# Tuning a helical minibinder against a bifunctional nuclease

A phenylalanine on a β-strand is the landmark of this site on a bifunctional nuclease from Leptospiraceae. Beside it lie a neighboring strand and a helix, both mixing hydrophobic and polar side chains.

Target sequence, possibly one domain of the protein: MDLVEAKISDISLTNVGFAVFLKTKDDSDSRVVPIFIGPLETHSITSVLDGTKPPRPMTHDLMTVLLGTLNVSIIKISIEEIIDNTFYAKITLRKDEDVIVLDARPSDSIALALRANAPIYLAKKVIEEAGIEMKDEEIPGESIAREKISQLPKTQLEILQESLNNALRTEDYETAARIRDQIKKLIENS

Starting binder, 66 residues: NDSDDEEERLERMGERFFNAAMEYLQEGDEDGLEEAFELQRELMKTPRGRRLVMRFIREVAAQAQQ

Predicted complex (target, then binder):
Amino acid sequence: MDLVEAKISDISLTNVGFAVFLKTKDDSDSRVVPIFIGPLETHSITSVLDGTKPPRPMTHDLMTVLLGTLNVSIIKISIEEIIDNTFYAKITLRKDEDVIVLDARPSDSIALALRANAPIYLAKKVIEEAGIEMKDEEIPGESIAREKISQLPKTQLEILQESLNNALRTEDYETAARIRDQIKKLIENS
Amino acid sequence: NDSDDEEERLERMGERFFNAAMEYLQEGDEDGLEEAFELQRELMKTPRGRRLVMRFIREVAAQAQQ
């Protein structure tokens, strides 16, 4: 498995929800990998990035404390494959001389890696499969939104978001509430 | 003083970003999304603006959970 160290390039609201964008630390590679995440995970990740310390520990803060209390360290996280539009991540832990590998969502893996200052990796095949090119004057969220006029097939999330926008435009708030629940469930599996 | 004025300007842009993003998320106002993109692009030009946009995205996400 060829892994490349990565960093968060951006977090944006897009036409299909929140996304975190990863790029390799190789500045000659302009590609970014979009990973769609929910509001809870967005809140957790951005809290670290903006330096805000909440008055009570968030779930990912508590997990960090729990690991530290058990003398477990996070060695790395890696986003290794995409299966049916689902990203699969691994958290590599160390306890004494033992290495433990956990299956995890990319969002949770990133949130923990940031707190632990652990390196983030992307598999080269994930970059090749999901990487998008960025224009200098655009943020990544704009690139995704403009892609909706492209020839790319629409995802289930994009279909639901378009339906939500239509329901709100026509003031059908009962339908909008149902679609928001469907979008919420769909993002929770990311 | 110029530093305080610039900080105040960036803060107002962040508040506009929050309001525009919420109009899109809660009401489907596509003009809100487009305004949010413009404000984020402008904020991202400086390190201080980058930190502010992360804070306001966090606040949008917190509100969207409710």

The binder's first two helices meet the target around its Leu13 and Asn15, while the third runs past target Phe18 and along the target helix from Pro39 to Asp50. Every structure and verdict on binding here comes from computation, not measurement.

Each variant is compared with the parent sequence, the best design up to that point. Target residues are identified as such; all others belong to the binder.

## 1. p.Ala21Leu

Ala21, in helix 1, only grazes target Leu13. As a result of p.Ala21Leu, predicted affinity decreases sharply.

Leucine packs against target Leu13 and Phe18, but the binder shifts, Tyr24 loses target Asn15, and Leu25 loses target Leu13. The larger side chain probably fits only by displacing its neighbors.

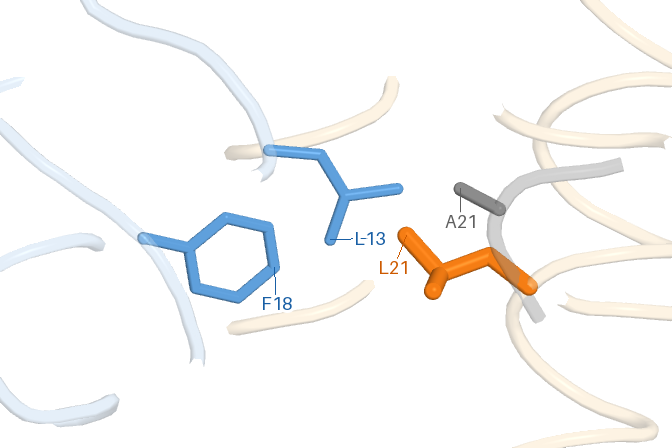
Substitution p.Ala21Leu beside target Leu13 and Phe18, with the old side chain gray, the new one orange and target residues blue. Dashes in these pictures mark polar contacts in a single prediction; some don't hold up in repeat predictions, and the text doesn't count them.

## 2. p.Leu33His

Leu33, in helix 2, rests on target Leu13, Thr14 and Asn15. The p.Leu33His variant underperforms the parent sequence in the prediction.

Histidine keeps only the contact with target Asn15. Its flat, polar ring may cover this patch less well than a branched hydrocarbon.

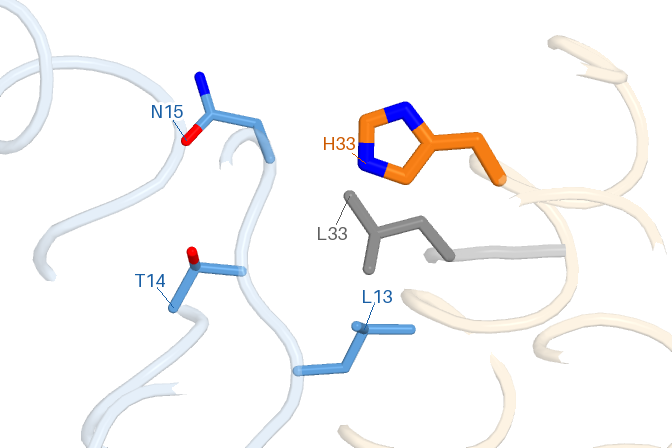
Substitution p.Leu33His with target Leu13, Thr14 and Asn15.

## 3. p.Glu34Met and p.Arg41Lys

In helix 2, Glu34 sits near the like-charged target Glu142, with which Arg41 forms a salt bridge. For binding to the target, the two substitutions together are predicted to be detrimental.

Met34 makes no lasting contact, and Lys41 preserves the bridge. A likely repulsion is gone and the attraction remains, so the contacts do not explain the loss.

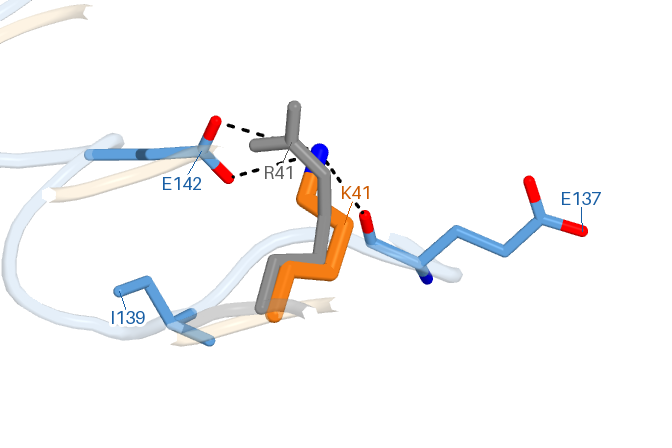
Substitution p.Arg41Lys with target Glu137, Ile139 and Glu142.

## 4. p.Gln40Ile, p.Arg41Val and p.Met54Trp

Gln40, in helix 2, hydrogen-bonds to target Asp10, Ser12 and the Ile11 backbone. Arg41 pairs with target Glu142, and Met54, in helix 3, lies against target Ile11, Leu49 and Asp50. This variant probably binds far less strongly.

No reliable arrangement of the complex emerges. Lost polar bonds or crowding by tryptophan could be responsible, but the three effects cannot be separated.

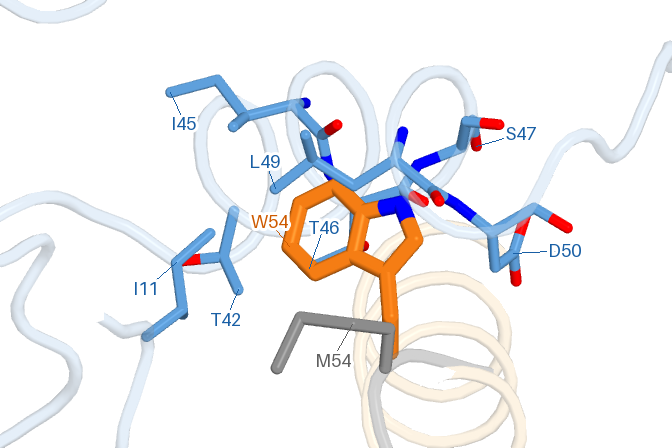
Substitution p.Met54Trp, with the variant overlaid on the parent's pose, near target Ile11, Thr46, Leu49 and Asp50.

## 5. p.Met44Lys

Met44, in helix 2, makes only glancing contact with target Asp10. The modelled interaction between the target and the p.Met44Lys variant benefits, and this becomes the parent sequence.

Lysine forms a salt bridge with target Asp10 and hydrogen bonds to target Ser12 and the Ile11 backbone. Gln40 now bonds to the backbone of target Leu13. A flexible, positive side chain appears well suited to this cluster of oxygen atoms, enough to offset some packing lost by Tyr24 and Leu33.

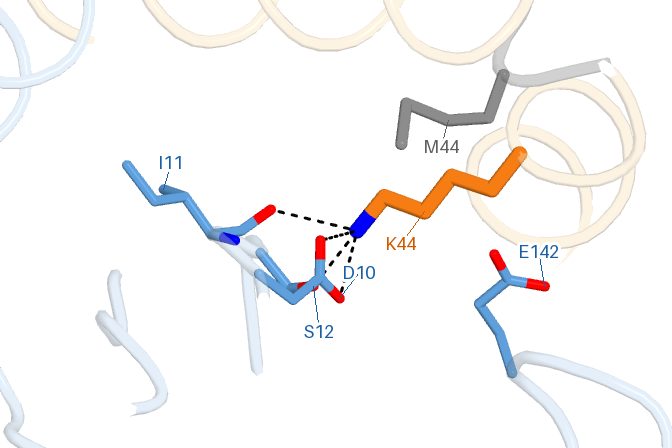
Substitution p.Met44Lys with target Asp10, Ile11 and Ser12.

## 6. p.Arg58Ala

Arg58, in helix 3, stretches across target His43, Thr46 and Ser47, forming a salt bridge with target Asp50 and a hydrogen bond to target Thr52. With p.Arg58Ala, computed affinity decreases.

Alanine merely brushes target His43 and Thr46. Arginine evidently offers both a long stem for packing and a charged tip for polar bonds, and a methyl group replaces neither.

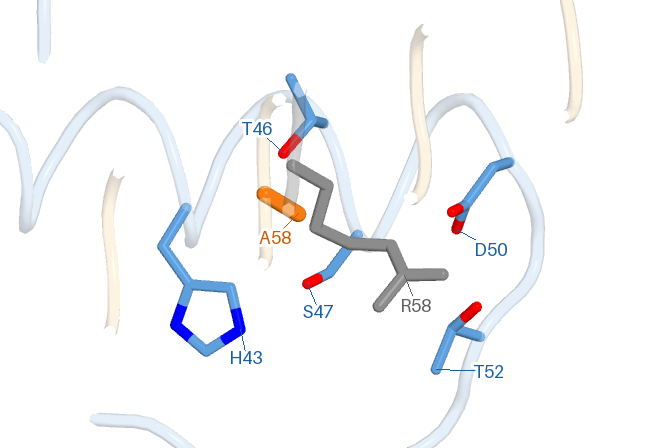
Substitution p.Arg58Ala with target His43, Thr46, Ser47, Asp50 and Thr52.

## 7. p.Gly28Trp, p.Leu33Gly and p.Gln40Ser

Gly28, in a loop, has no consistent target partner. Leu33 touches target Asn15, while Gln40 lies against target Ser12 and Leu13, bonding to the latter's backbone. This set of substitutions is predicted to fall far short of the parent sequence.

Trp28 reaches target Leu164, but Gly33 loses contact and Ser40 only skims target Glu142. Lys44 also loses its bond to target Ile11. One peripheral contact probably cannot compensate for this weakened hold on the strand, and glycine may also loosen helix 2.

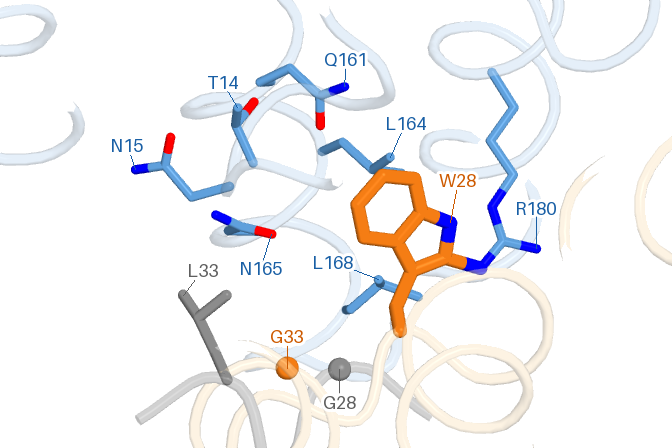
Substitutions p.Gly28Trp and p.Leu33Gly with target Thr14, Asn15 and Leu164.

## 8. p.Glu30Gln and p.Phe37Leu

Both positions lie in helix 2, where Glu30 has no steady target contact and Phe37 packs against target Thr14, Asn15 and Arg146. For binding to the target, the pair is predicted to be beneficial, and both substitutions enter the parent sequence.

Gln30 remains uninvolved, and Leu37 touches only target Thr14. Elsewhere, Phe17 gains target Leu13 as Leu25 loses it, and Ile57 reaches target Ser12. The smaller leucine may let the helices settle better, or removing a negative charge may help near an acidic target.

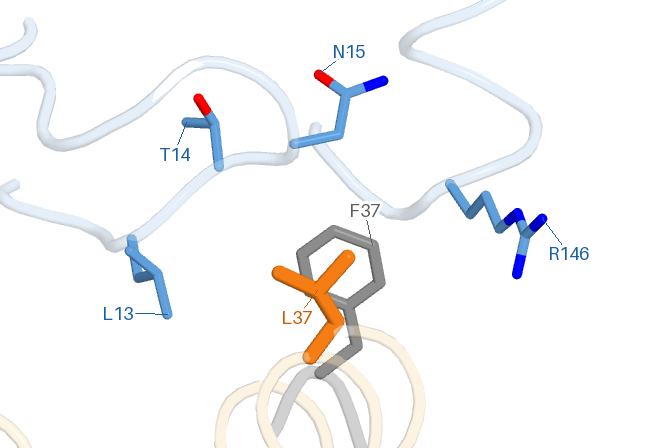
Substitution p.Phe37Leu with target Leu13, Thr14, Asn15 and Arg146.

## 9. p.Leu25Arg, p.Arg58Gln and p.Ala61Tyr

Leu25, in helix 1, leans on target Phe18, and Arg58 spans the target helix to Asp50 and Thr52. Ala61, in helix 3, nestles among target Phe18, Pro39, Thr42 and His43. The triple variant is expected to bind much less strongly.

Arg25 hardly meets target Phe18, and Gln58 retains only target Thr46. Tyr61 bonds to the backbone of target Ile37, but the binder moves and Ala64 leaves target Pro39. Lost hydrophobic packing, the missing salt bridge and tyrosine's bulk are all plausible causes.

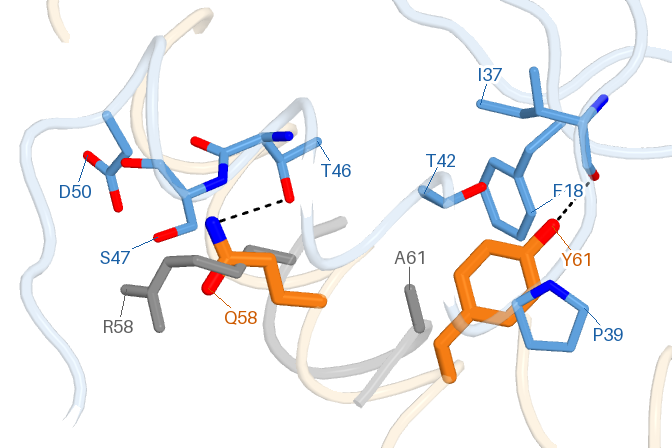
Substitutions p.Ala61Tyr and p.Arg58Gln with target Phe18, Ile37, Pro39, Thr42, Thr46 and Asp50.

## 10. p.Ala62Glu

Ala62, in helix 3, contacts target His43. The predicted interaction with the target is essentially unaffected by p.Ala62Glu, and the parent sequence stays.

Glutamate touches the same histidine without adding a polar bond. Its charged end may simply face solvent.

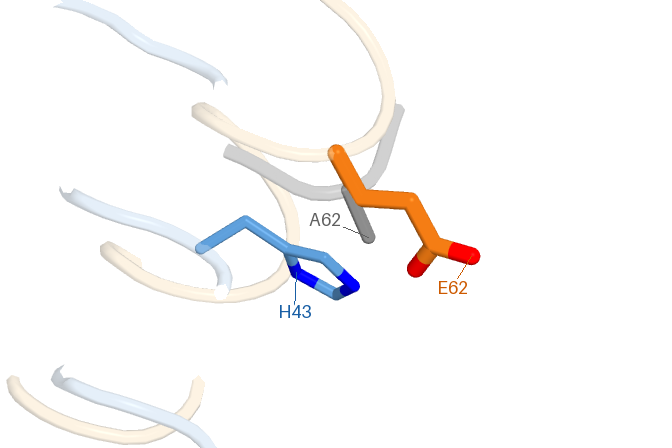
Substitution p.Ala62Glu beside target His43.

## 11. p.Lys44Tyr

Lys44 engages target Asp10, Ser12 and the Ile11 backbone. As a result of p.Lys44Tyr, modelled affinity decreases.

Tyrosine hydrogen-bonds to target Asp10 and the Ile11 backbone and packs against target Gly141, but the salt bridge and the bond to target Ser12 disappear. Since lysine outdoes both methionine and tyrosine, positive charge is probably what this position needs.

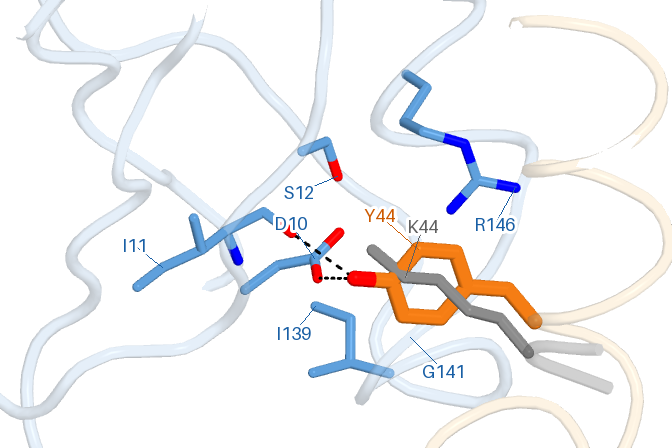
Substitution p.Lys44Tyr with target Asp10, Ile11, Ser12 and Gly141.

## 12. p.Tyr24Phe, p.Leu52Ile and p.Ala62Glu

Tyr24, in helix 1, hydrogen-bonds to the backbone of target Asn15. In helix 3, Leu52 has no regular target contact, and Ala62 touches target His43. This combination outperforms the parent sequence in the prediction and replaces it.

Phe24 packs against target Asn15, Ile52 stays off the interface, and Glu62 keeps target His43. Leu37 and Ile57 let go of target Thr14 and Ser12, respectively. Because p.Ala62Glu alone is neutral, the gain more likely involves the ring packing at position 24 or an internal adjustment at 52.

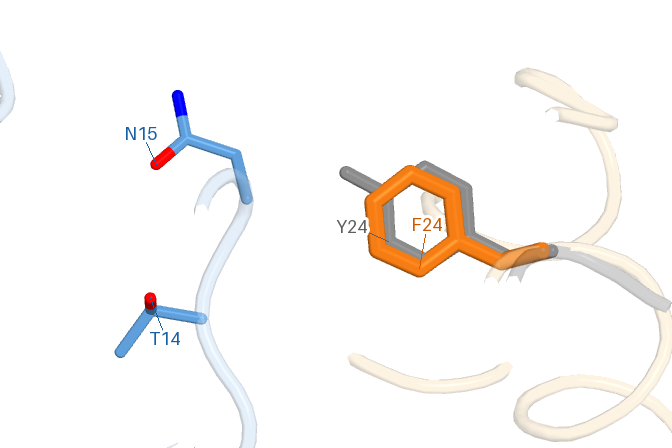
Substitution p.Tyr24Phe with target Thr14 and Asn15.

## 13. p.Ser3Asp and p.Met54Ile

Ser3, at the start of helix 1, does not engage the target, while Met54 rests on target Thr46 and Leu49. For predicted binding, these substitutions are about neutral, and neither is kept.

Asp3 finds no partner, and Ile54 retains only target Thr46. Ile57 loses target Ile11, while Arg50 gains a hydrogen bond to the backbone of target Ser9. These small changes may cancel.

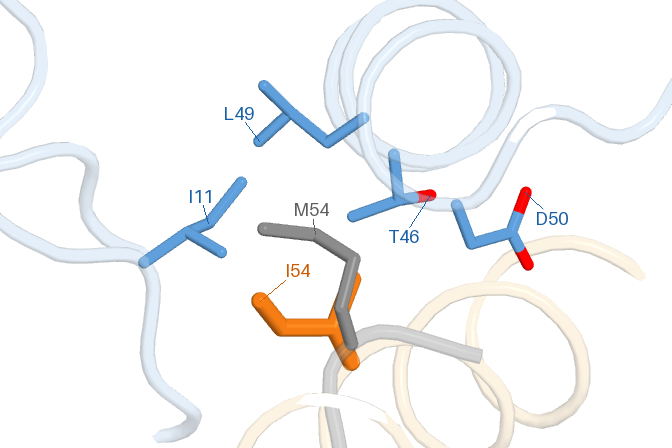
Substitution p.Met54Ile with target Ile11, Thr46, Leu49 and Asp50.

## 14. p.Arg55His, p.Ala61Val and p.Glu62Arg

Along helix 3, Arg55 grazes target Asp50, Ala61 sits among target Phe18, Pro39, Thr42 and His43, and Glu62 touches target His43. This variant probably binds far less strongly.

His55 remains marginal, and Val61 keeps alanine's partners. Arg62, however, scarcely reaches target His43, and Ala64 loses target Pro39. Branched valine may wedge the helix end away, though the charge reversal at position 62 could also contribute.

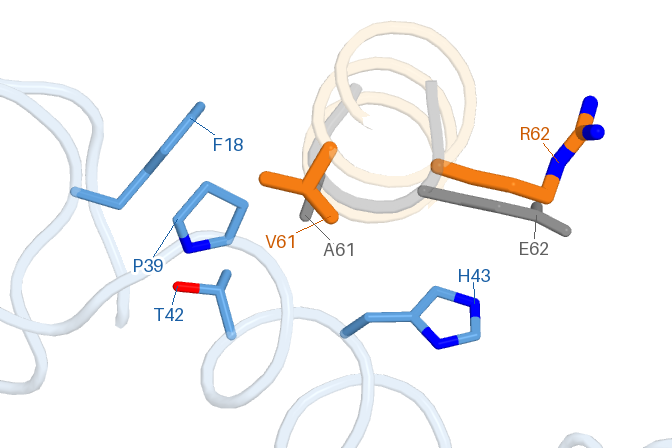
Substitutions p.Ala61Val and p.Glu62Arg with target Phe18, Pro39, Thr42 and His43.

## 15. p.Lys45His and p.Arg58Phe

Lys45, in helix 2, lightly touches target Glu138. Arg58 lies along the target helix and bonds to target Asp50 and Thr52. The computed interaction between the target and this variant suffers.

His45 makes no stable contact. Phe58 preserves most of arginine's packing but neither polar bond, and Ala61 loses target Phe18. Covering this surface seems insufficient without the charged tip, although position 45 may share the blame.

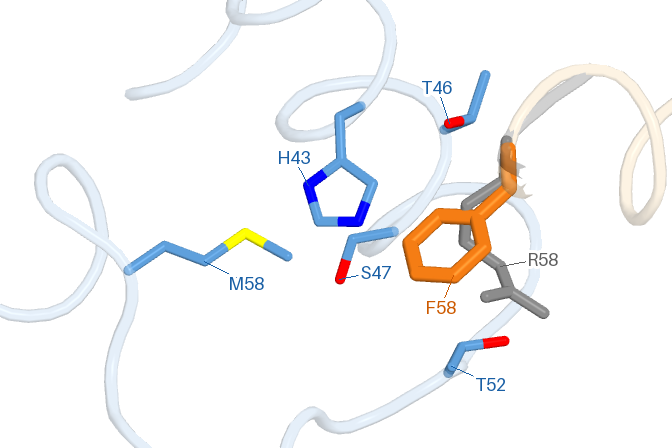
Substitution p.Arg58Phe, with the parent binder overlaid on the variant's pose, near target His43, Thr46, Ser47 and Thr52.

## 16. p.Gln40Asn and p.Arg41Asn

Gln40 packs against target Ser12 and bonds to the backbone of target Leu13, whereas Arg41 now only brushes target Arg146. With both substitutions, predicted affinity decreases steeply.

Asn41 touches target Glu142, but Asn40 barely reaches target Ser12 and loses the backbone bond. Asparagine carries glutamine's amide on a stem one carbon shorter, so reach may be the problem. Two adjacent asparagines could also weaken the helix.

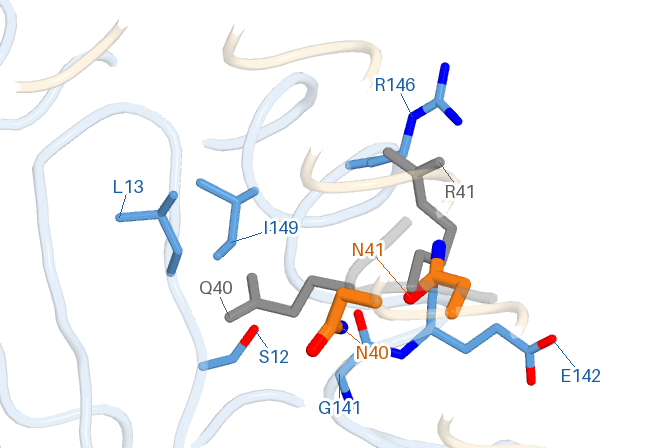
Substitutions p.Arg41Asn and p.Gln40Asn with target Ser12, Leu13, Glu142 and Arg146.

## 17. p.Glu23Ala and p.Val60Thr

Glu23, in helix 1, has no steady target partner, and Val60, in helix 3, lies against target Phe18. In the prediction, this pair roughly matches the parent sequence, which is retained.

Ala23 stays clear of the target, and Thr60 keeps the contact with target Phe18. Threonine resembles valine in shape, which probably explains the tolerance.

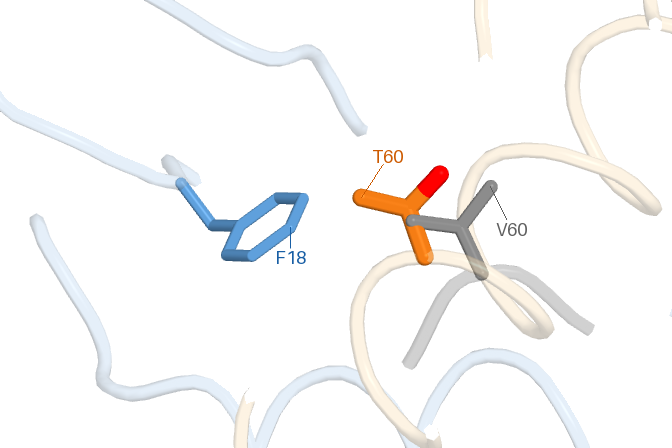
Substitution p.Val60Thr beside target Phe18.

## 18. p.Arg41His, p.Ile57Thr and p.Ala61Val

Arg41 skims target Arg146. Ile57, in helix 3, spans target Ile11 and Phe18, and Ala61 fits between target Phe18 and the target helix. For binding to the target, this set is expected to be detrimental.

His41 packs against target Ile139 and hydrogen-bonds to target Glu142, but Thr57 loses target Ile11. Val61 keeps its partners while Ala64 again leaves target Pro39. Reduced hydrophobic contact at position 57 and crowding at 61 may outweigh the new bond.

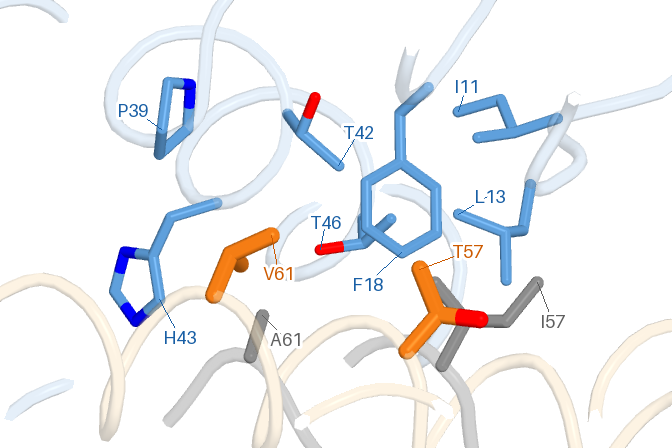
Substitutions p.Ala61Val and p.Ile57Thr with target Ile11, Phe18, Pro39, Thr42 and His43.

## What the predictions favor

The best design is variant 12, carrying p.Tyr24Phe, p.Glu30Gln, p.Phe37Leu, p.Met44Lys, p.Leu52Ile and p.Ala62Glu. It is predicted to bind far better than the starting design, with a confidently modelled interface.

Final sequence: NDSDDEEERLERMGERFFNAAMEFLQEGDQDGLEEALELQRELKKTPRGRRIVMRFIREVAEQAQQ

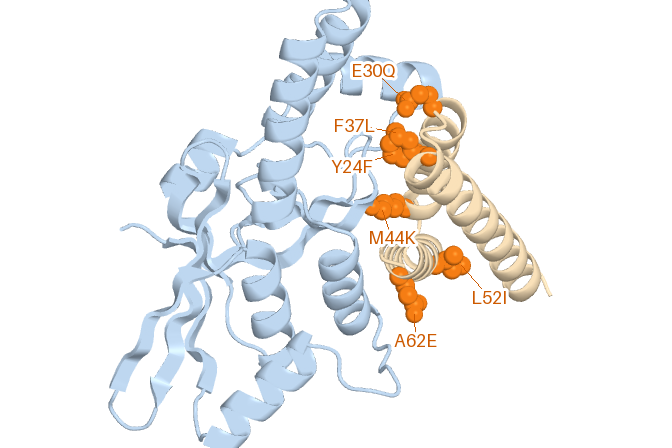
The final complex, with the target pale blue, the binder pale orange and side chains that differ from the start as orange spheres.

The predictions favor long, positive side chains facing the target's aspartates: Lys44 at target Asp10 and Arg58 at target Asp50, each supported by a single substitution. Arg50 also pairs with target Asp10 in the final model. Gln40 appears to have the length needed to hydrogen-bond to the target strand's backbone, though it is never changed alone.

Between these polar anchors, the models favor closely fitting hydrophobic groups. Phe17, Leu25 and Ile57 cover target Leu13, Phe18 and Ile11, while Phe24 and Leu33 rest on target Asn15. Position 62 accepts alanine or glutamate, and positions 54 and 60 appear to tolerate isoleucine and threonine, respectively.

The predictions argue against uncharged residues at 44 or 58, shorter ones at 40, histidine at 33, and added bulk at 21. Position 61 probably needs to stay small too, since every variant enlarging it fares worse and loses the contact with target Pro39 at position 64, although other substitutions are always present.